The surface covered by the starting antibody Fv lay on a DnaA N-terminal domain-containing protein from Bradyrhizobium erythrophlei. It ran across a helical face, where aromatic and aliphatic side chains sat among polar ones, and onto a neighboring loop and strand. All structures and binding outcomes here came from computed predictions, and none was measured.

Target sequence: MLPTKAQQQAIEAKLNFVLGADTYDRWFLGFACGGLTDDTVEVFVKDGDTAAVVGTEYSWHVAVIVENVLKKPVKRVNVLSKDTSQAR

Starting Fv: VH: EVQLLESGPELVRLGASVKVSCKASGYPFKRYFMYWVKQSHGKSLEWIGYIYIVIDYASYNQKFKGKATLTVDKSSSTAFMHLNSLTSEDSAVYYCARFFMVGGGLEIELYWGQGTSVTVSS VL: DIVMTQAAPSVPVTPGESVSISCRSSKSLVDYSGLVNLYWFLQRPGQSPQLLIYRASIRYSGVPDRFSGSGSGTAFTLRISKVEAEDVGVYYCMQSVQLPITFGGGTKLDVK

The two are predicted to dock like this:
């Protein structure tokens, strides 16, 4: 399932709040949830370097915030990069 | 320096409840998760759950839903685990821990409490 | 749930010898970024667990060179070369690719 626009905005707001604006702007600017299927959330970030950092350092922050907003279990997070040829 | 100091040993009766505390120091407590892990005597480690302190939100291993409740007191930098309806199978050492679980970030830091022994007697 | 299996409950070893400890997972521990979410811990008698290896093969800060990890996918090995008496304890593998976080059953290193 895809989050609604209001749910996406709530996820972004909560992540910004818990991480602080500098961290959020560094790693989560342009962040989008792609969907929640079989307790796995896909999320999109700007490029591959960002995906590596978010996947290694912030994935459980993403998991708990998405679970909190969507009221559905999140057991796994897949962090994907947006197309880097278009990210500029 | 990071320290996690757990409460002392507990001897409790069947059917009672127990609350284990974990006082944290040396780091910004609210910014982190606190993890709880059970180790039955001579057996492996089991993840109970974690609490994301800044939003006071706990996520549990399904096995421990209804058995364990995780809470925090942000003002005292103390995490708590409450176990209800104790049986002999709840006799174990319980650890609090601060660590990252999905790979290492730029810096991996793992700190464990010293463990709290809980013994359930008839 | 991902089941973590350490088939050997104990391994006897003489100081100065090398030993390998195996761990298998019921599902791949490779995340979407291609990183392996496998950890090795040592628990010495009477102590809390301590991290040895993360990402299957990377030694944690301060861990001696005699500890090394290898493997990918679902099969992993911790190797201890030139075992020392202080290496006695129980070794656990752990996965963090999905909840619930799960541990292997442990392998006791029985140093003579």
């Amino acid at each position: 399932m895809l989050p609604t626009k209001a749910q996406q905005q709530a996820i972004e707001a909560k992540l910004n709040f818990v991480l602080g604006a500098d961290t959020y702007d560094r790693w989560f600017l342009g962040f989008a949830c792609g969907g929640l299927t079989d307790d796995t959330v896909e999320v999109f970030v700007k490029d591959g370097d960002t995906a590596a950092v978010v996947g290694t350092e912030y994935s459980w922050h993403v998991a708990v915030i998405v679970e909190n907003v969507l009221k559905k279990p999140v057991k796994r997070v897949n962090v994907l990069s947006k197309d880097t040829s278009q990210a500029r | 320096e990071v320290q996690l100091l757990e409460s002392g040993p507990e001897l409790v009766r069947l059917g009672a409840s127990v609350k284990v505390s974990c006082k944290a120091s040396g780091y910004p407590f609210k910014r982190y998760f606190m993890y709880w892990v059970k180790q039955s005597h001579g057996k492996s480690l089991e993840w109970i759950g974690y609490i994301y302190i800044v939003i006071d939100y706990a996520s549990y291993n399904q096995k421990f839903k209804g058995k364990a409740t995780l809470t925090v007191d942000k003002s005292s930098s103390t995490a708590f685990m409450h176990l209800n309806s104790l049986t002999s199978e709840d006799s174990a050492v319980y650890y609090c821990a601060r660590f990252f679980m999905v790979g290492g970030g730029l810096e991996i830091e793992l700190y464990w409490g010293q463990g709290t022994s809980v013994t359930v007697s008839s | 749930d991902i089941v973590m299996t350490q088939a050997a409950p104990s391994v006897p070893v003489t100081p100065g010898e090398s030993v390998s400890i195996s761990c298998r997972s019921s599902k791949s521990l490779v995340d979407y970024s291609g990183l392996v979410n496998l950890y090795w811990f040592l628990q010495r008698p009477g102590q809390s667990p301590q991290l040895l290896i993360y990402r299957a093969s990377i030694r944690y800060s301060g861990v001696p060179d005699r500890f090394s990890g290898s493997g990918s996918g679902t099969a992993f090995t911790l190797r201890i070369s030139k075992v020392e008496a202080e290496d006695v304890g129980v070794y656990y593998c752990m996965q963090s690719v999905q909840l619930p976080i799960t541990f292997g059953g442990g392998t006791k290193l029985d140093v003579k």

Numbering runs sequentially along each chain, without an antibody scheme. Binder residues are marked heavy-chain or light-chain, and unmarked residues belong to the target.

Following heavy-chain Y52E, the complex was predicted to be far less stable than with the starting Fv. Heavy-chain Tyr52, in CDR-H2, had rested against Val18, His61 and Val64, whereas the glutamate variant could not be placed reliably. A charged carboxylate was probably a poor substitute for a ring on this largely nonpolar patch.

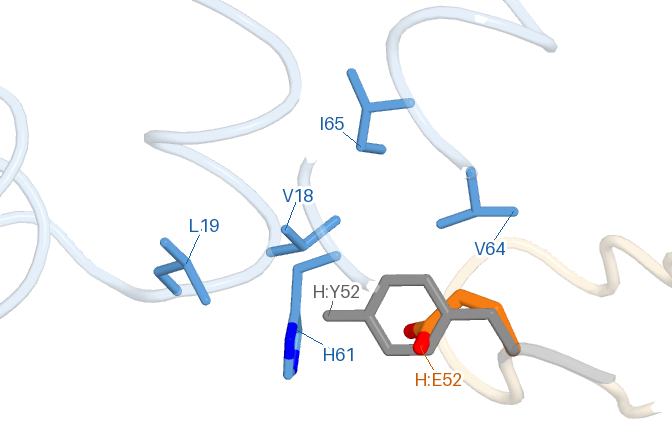
Heavy-chain Y52E laid onto the earlier pose near Val18, His61 and Val64, with the old side chain gray, the new one orange and target residues blue. Dashes in these pictures mark polar contacts in a single prediction; the text counts only contacts that most of the models share.

Heavy-chain V102Y, computed against the running best, came out positive for binding and was carried forward. In CDR-H3, the valine had only grazed Thr56 and Glu57, and the tyrosine only grazed Glu57. These contacts did not explain the gain.

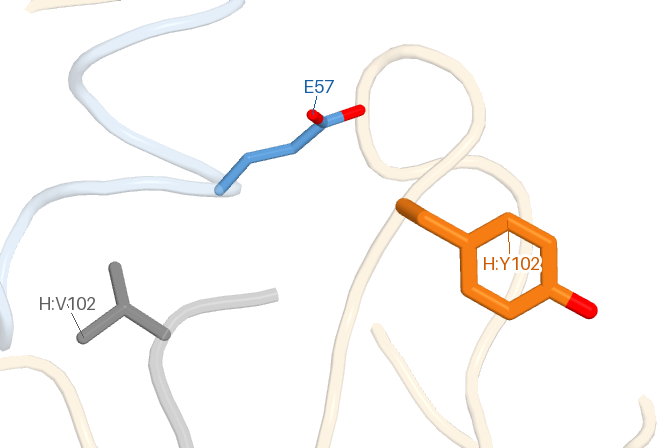
Heavy-chain V102Y beside Glu57, with the old binder laid onto the new pose.

Benchmarked against the running best, the light-chain L99F variant ranked lower for predicted binding. The phenylalanine in CDR-L3 kept the leucine's contacts with Trp60 and Lys75, including the hydrogen bond between its backbone and that of Lys75. However, heavy-chain Tyr50 lost touch with Trp60, suggesting that the bulkier ring disturbed the fit around this shared partner.

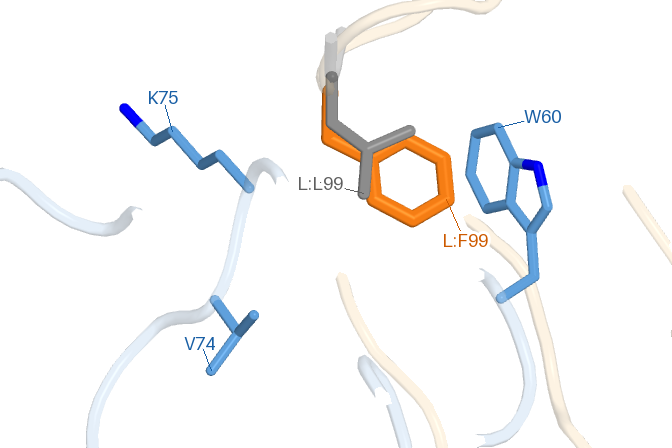
Light-chain L99F with Trp60, Val74 and Lys75.

With heavy-chain S59K + G103S and light-chain Y32S, predicted binding suffered badly. Heavy-chain Ser59 had hydrogen-bonded to Glu67, the backbone of heavy-chain Gly103 had done so to Glu57, and light-chain Tyr32 had lain against Asn78 and Leu80. The variant had no dependable bound arrangement, and with separate parts of the interface altered together, no single change could be blamed.

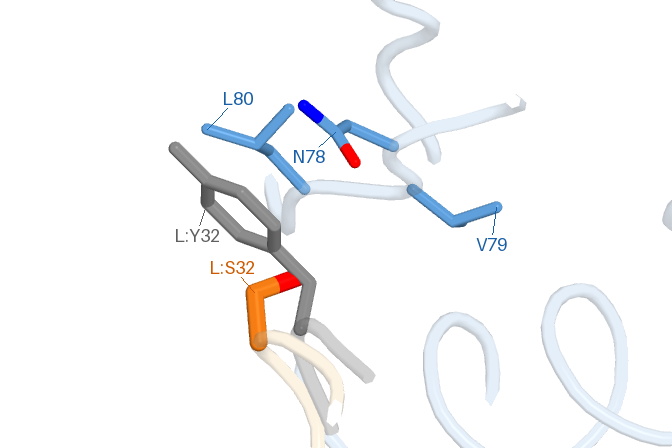
Light-chain Y32S laid onto the earlier pose near Asn78, Val79 and Leu80.

Predicted affinity after heavy-chain Y52S was sharply reduced. Serine still reached Val64 but gave up the tyrosine's contacts with Val18 and His61. New contacts from heavy-chain Val54 to Phe17 and heavy-chain Ile55 to Asn68 did not compensate. Since a small neutral residue also fared badly, the loss of the ring probably mattered here, beyond any penalty for charge.

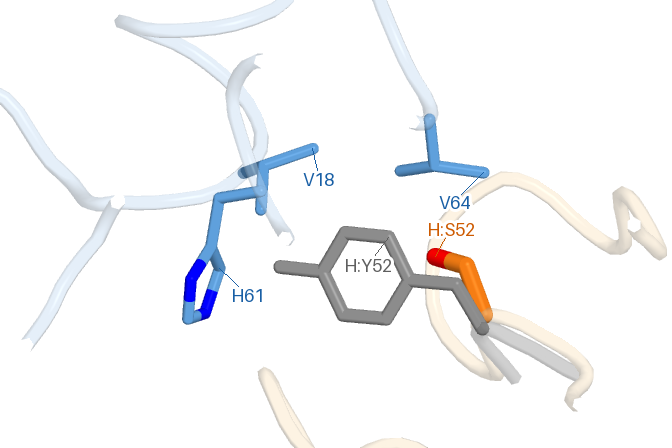
Heavy-chain Y52S with Val18, His61 and Val64.

Heavy-chain G103R with light-chain D31G + V97I amounted to a large downgrade in predicted binding. Light-chain Asp31 had merely brushed Gly55 and Thr56, and light-chain Val97 had brushed Trp60 and Arg76. No convincing complex emerged. Heavy-chain Gly103, with its backbone bond to Glu57, had again been replaced; the loop may have lacked room for a side chain there, though this design did not isolate that change.

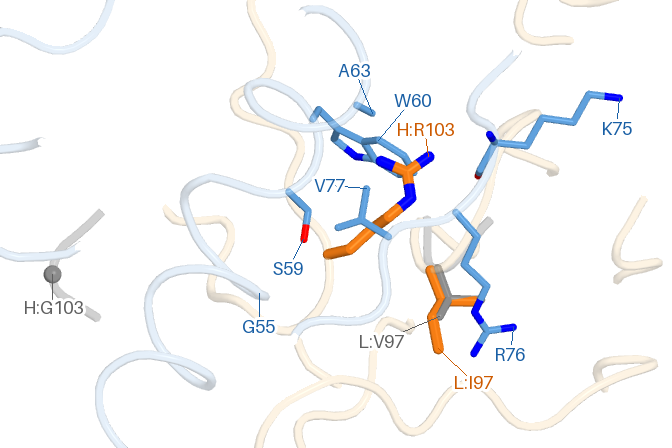
Heavy-chain G103R and light-chain V97I laid onto the earlier pose near Gly55, Trp60 and Arg76.

Following heavy-chain Y57W, the modelled complex was about equally stable, and the tyrosine stayed. Tryptophan reproduced its contacts with Val64, Glu67 and Asn68, along with the hydrogen bond to Glu67. Both side chains combine a broad ring with a hydrogen-bond donor, which plausibly made them interchangeable at this CDR-H2 position.

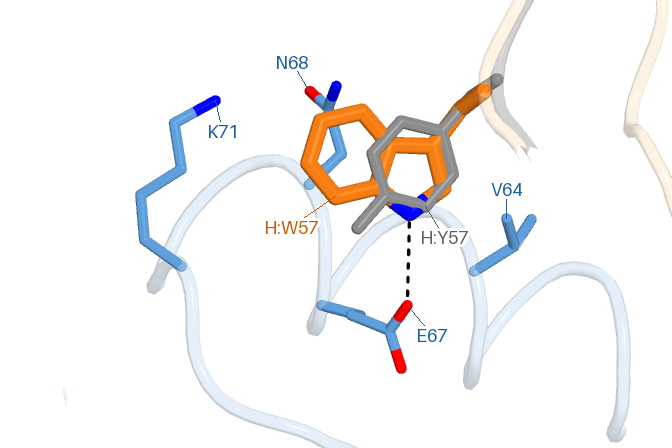
Heavy-chain Y57W with Val64, Glu67 and Asn68.

Computed against the running best, heavy-chain Y50E was strongly negative for binding. Heavy-chain Tyr50, in CDR-H2, had leaned on Trp60, and with glutamate the binding position became uncertain. The likely costs were the loss of an aromatic partner for the indole and the burial of a charge beside it.

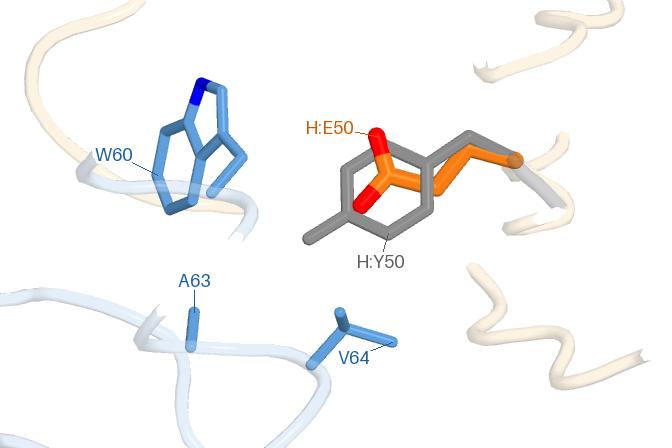
Heavy-chain Y50E laid onto the earlier pose near Trp60, Ala63 and Val64.

Set beside the running best, the variant with heavy-chain Y50I + Y57H and light-chain Y32H ranked far lower for predicted binding. Both histidines kept the contacts of the tyrosines they replaced, and heavy-chain His57 added a hydrogen bond to Asn68. Heavy-chain Tyr52 and Ile55 also picked up Ile65 and Asn68, respectively. Heavy-chain Ile50, however, had no consistent hold on the target, making the lost Trp60 contact a plausible but unconfirmed cause.

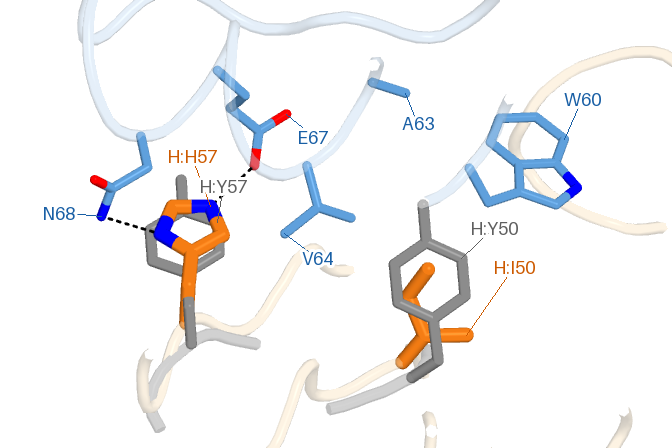
Heavy-chain Y50I + Y57H with Trp60, Val64, Glu67 and Asn68.

As for light-chain Q98E, predicted binding improved, and this design became the running best. The glutamine in CDR-L3 had already lain against Arg76 on the target's strand. Glutamate kept that contact and added a salt bridge. The gain probably came from supplying a complementary charge with almost no alteration in shape.

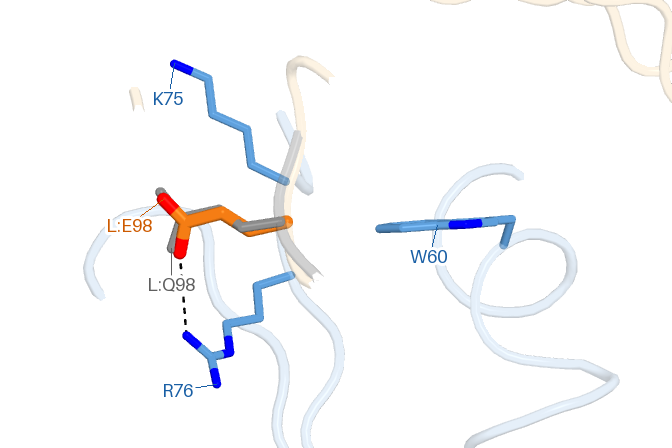
Light-chain Q98E with Trp60, Lys75 and Arg76.

Expected affinity after heavy-chain Y57L + F99G + G103S fell steeply. Leucine could offer neither the ring of heavy-chain Tyr57 nor its hydrogen bond to Glu67, and heavy-chain Gly103 had been bonded to Glu57. Heavy-chain Phe99 had made no lasting target contact, though it may have supported CDR-H3. With no trustworthy placement for the variant, these possible causes could not be separated.

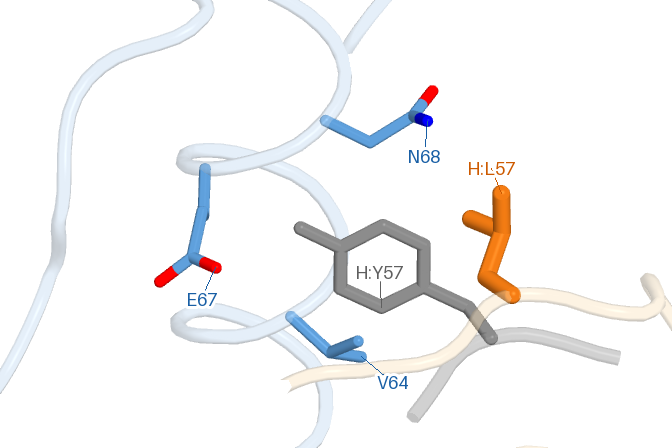
Heavy-chain Y57L with Val64, Glu67 and Asn68.

Light-chain Y32N was a roughly neutral change for predicted binding and was not adopted at this point. In CDR-L1, asparagine kept the tyrosine's contact with Asn78, lost Leu80 and formed a hydrogen bond to the backbone of Val79. The polar bond may have offset the lost packing, so a ring appeared dispensable beside this strand.

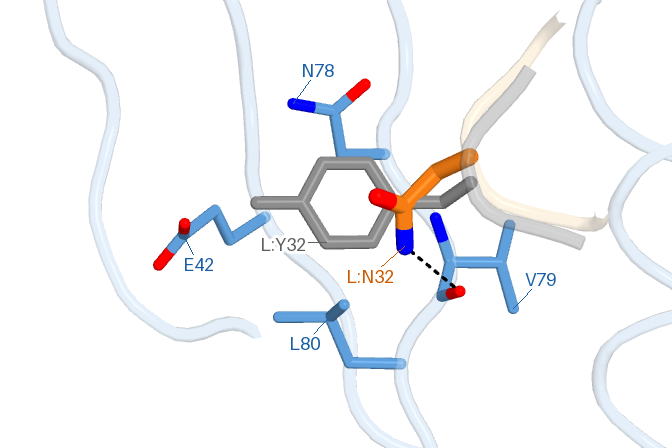
Light-chain Y32N with Asn78, Val79 and Leu80.

Following heavy-chain Y50E with light-chain Y32P + L99Y, the complex was predicted to be much less stable. The original residues had engaged Trp60, Lys75, Asn78 and Leu80, but the variant settled into no credible position. Heavy-chain Y50E had been very damaging alone and could have accounted for this, so little was learned about the light-chain changes.

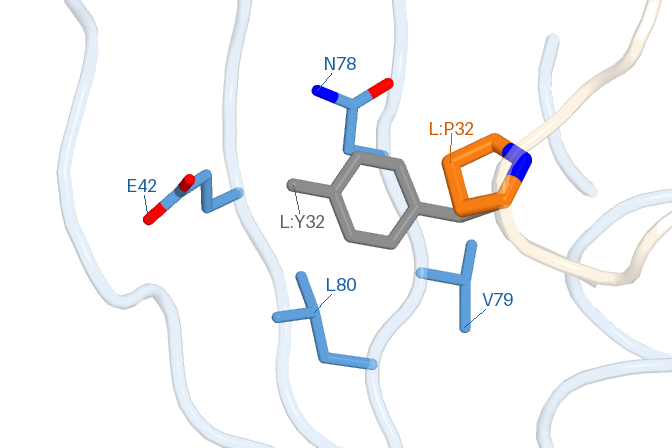
Light-chain Y32P laid onto the earlier pose near Asn78, Val79 and Leu80.

Heavy-chain Y102S with light-chain Y32N + I101L was computed as positive for binding against the running best, and all three changes were carried forward. Heavy-chain Ser102 skimmed Glu57 as the tyrosine had, and light-chain Asn32 this time met both Asn78 and Leu80. Light-chain Leu101 came lightly against Trp60, where isoleucine had made no regular contact. Light-chain Y32N alone had been neutral, which pointed to the other changes or to the combination, but the contacts offered no clear explanation.

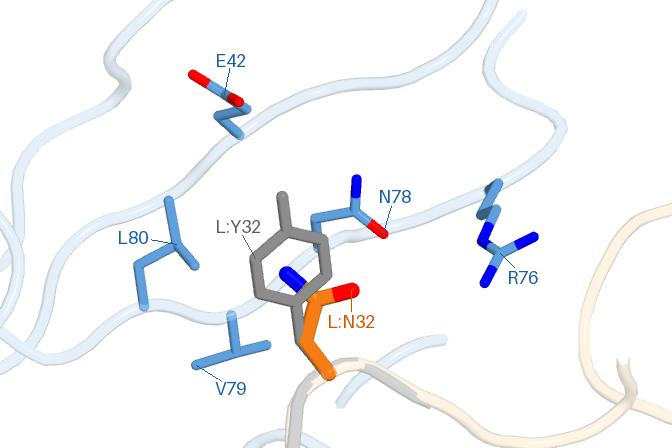
Light-chain Y32N with Arg76, Asn78, Val79 and Leu80.

Benchmarked against the running best, heavy-chain Y52W + M101H + G105S ranked far lower for predicted binding. Heavy-chain Trp52 added Leu19 and Ile65 to the tyrosine's partners, heavy-chain His101 added Glu57 to the methionine's Thr56, and heavy-chain Leu106 gained contact with Val53 and a backbone bond to Glu57. Heavy-chain Ser105 still grazed Glu57 but no longer Thr56, while heavy-chain Ser59 lost its hydrogen bond to Glu67. The broader contact may have come with a poorer overall fit.

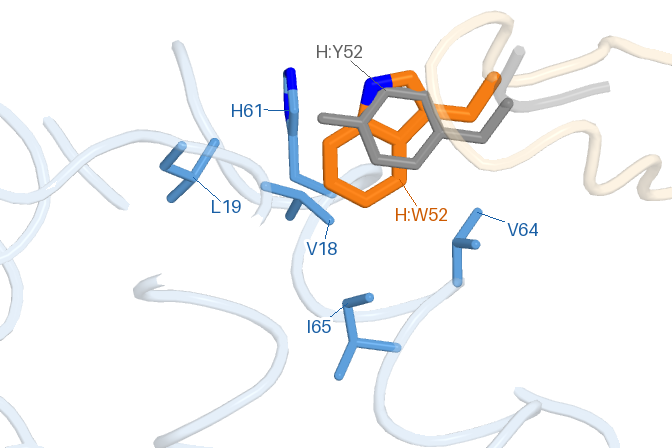
Heavy-chain Y52W with Val18, Leu19, His61, Val64 and Ile65.

With heavy-chain V54K + I55L and light-chain V97L, modelled binding suffered heavily. Heavy-chain Lys54 kept the valine's contact with Val18, reached Phe17 and hydrogen-bonded to both backbones. Heavy-chain Leu55 sat more firmly against Val18 and Ile65 and also met Phe17, as light-chain Leu97 firmed up against Arg76. Elsewhere, heavy-chain Tyr50 lost Trp60, light-chain Asn32 lost Leu80, and light-chain Ser33 lost its bond to the Ala51 backbone. The local gains seemed to have shifted the Fv away from established contacts.

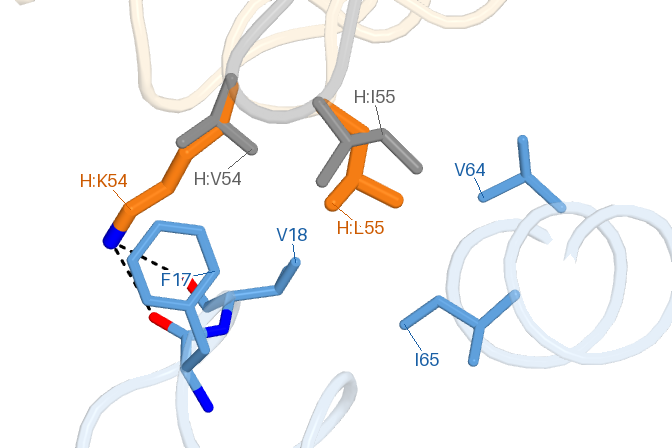
Heavy-chain V54K + I55L with Phe17, Val18, Val64 and Ile65.

Predicted affinity after heavy-chain V54K with light-chain S33V + L35V was greatly reduced. Light-chain Ser33 had bonded to the Ala51 backbone and touched Ala52, light-chain Leu35 had covered Thr56, and heavy-chain Val54 had met Val18. The variant could not be positioned with any certainty. Valine lacks serine's hydroxyl and leucine's reach, but heavy-chain V54K had also appeared in the previous design, leaving the cause open.

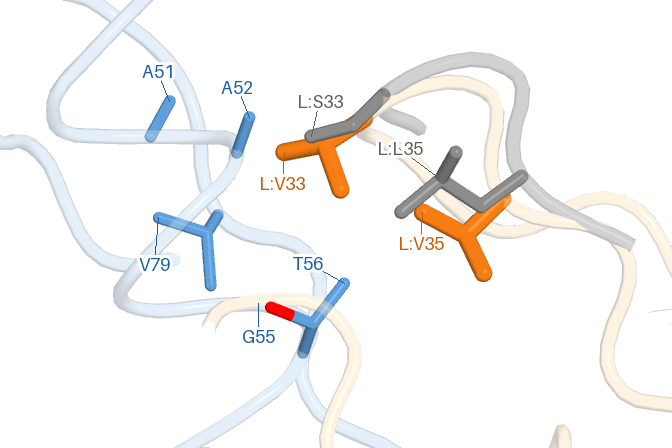
Light-chain S33V + L35V laid onto the earlier pose near Ala51, Ala52 and Thr56.

Heavy-chain Y50R + Y57I with light-chain L99V was a downgrade in predicted binding. Heavy-chain Arg50 kept Trp60 but lost Val64, heavy-chain Ile57 kept Val64 and Asn68 but lost Glu67, and light-chain Val99 preserved the leucine's contacts. Heavy-chain Tyr52 gained Ile65 and a hydrogen bond to His61, and heavy-chain Ile55 reached Phe17. Meanwhile, light-chain Asn32 lost Leu80, and light-chain Ser33 lost Ala51 and Ala52. Once more, gains at one edge apparently failed to cover losses across the site.

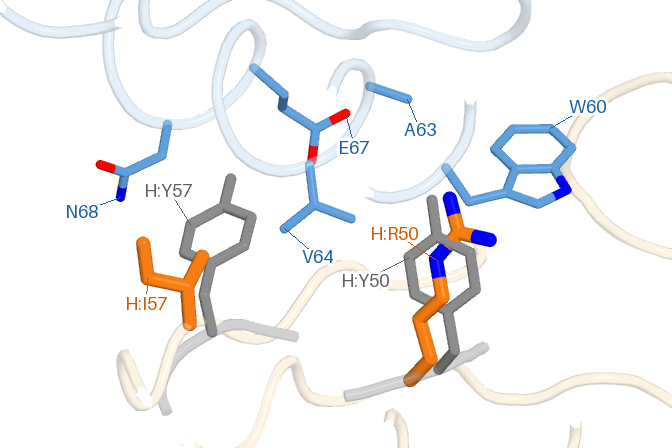
Heavy-chain Y50R + Y57I with Trp60, Val64, Glu67 and Asn68.

The best design overall differed from the start by heavy-chain V102S and light-chain Y32N + Q98E + I101L. Its predicted binding was far better than that of the starting Fv, and its interface was modelled with confidence.

Final Fv: VH: EVQLLESGPELVRLGASVKVSCKASGYPFKRYFMYWVKQSHGKSLEWIGYIYIVIDYASYNQKFKGKATLTVDKSSSTAFMHLNSLTSEDSAVYYCARFFMSGGGLEIELYWGQGTSVTVSS VL: DIVMTQAAPSVPVTPGESVSISCRSSKSLVDNSGLVNLYWFLQRPGQSPQLLIYRASIRYSGVPDRFSGSGSGTAFTLRISKVEAEDVGVYYCMQSVELPLTFGGGTKLDVK

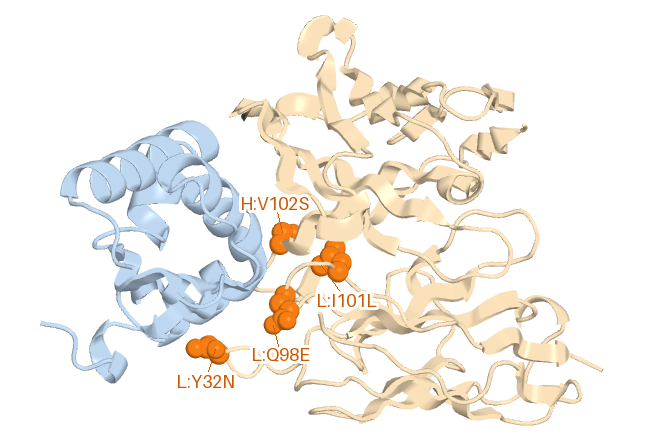
The whole final complex, with the target pale blue, the binder pale orange and the side chains that differ from the start as orange spheres.

The predictions favored an aromatic core over Trp60, His61, Val64 and Val18, supplied by heavy-chain Phe33, Tyr50 and Tyr52. Phe33 of the heavy chain was never varied, but single changes supported both tyrosines. Heavy-chain position 57 accepted tyrosine or tryptophan, each a ring able to hydrogen-bond to Glu67. Beside Trp60 and Lys75, light-chain position 99 preferred leucine to phenylalanine, and at light-chain position 98, glutamate facing Arg76 gave the best-explained gain.

Around that core, the favored design retained heavy-chain Ser59 at Glu67, heavy-chain Gly103 and Gly104 at Glu57, heavy-chain Val54 at Val18, and light-chain Ser33 and Leu35 at Ala51 and Thr56. Evidence for these was weaker, since they were changed only in combination or not at all. Light-chain position 32 took tyrosine or asparagine, and heavy-chain position 102 showed no clear chemical rule. The predictions argued against glutamate at heavy-chain positions 50 and 52, against shrinking heavy-chain Tyr52 to serine, and against gaining contacts at one edge at the expense of those around Trp60, Glu67 and CDR-L1.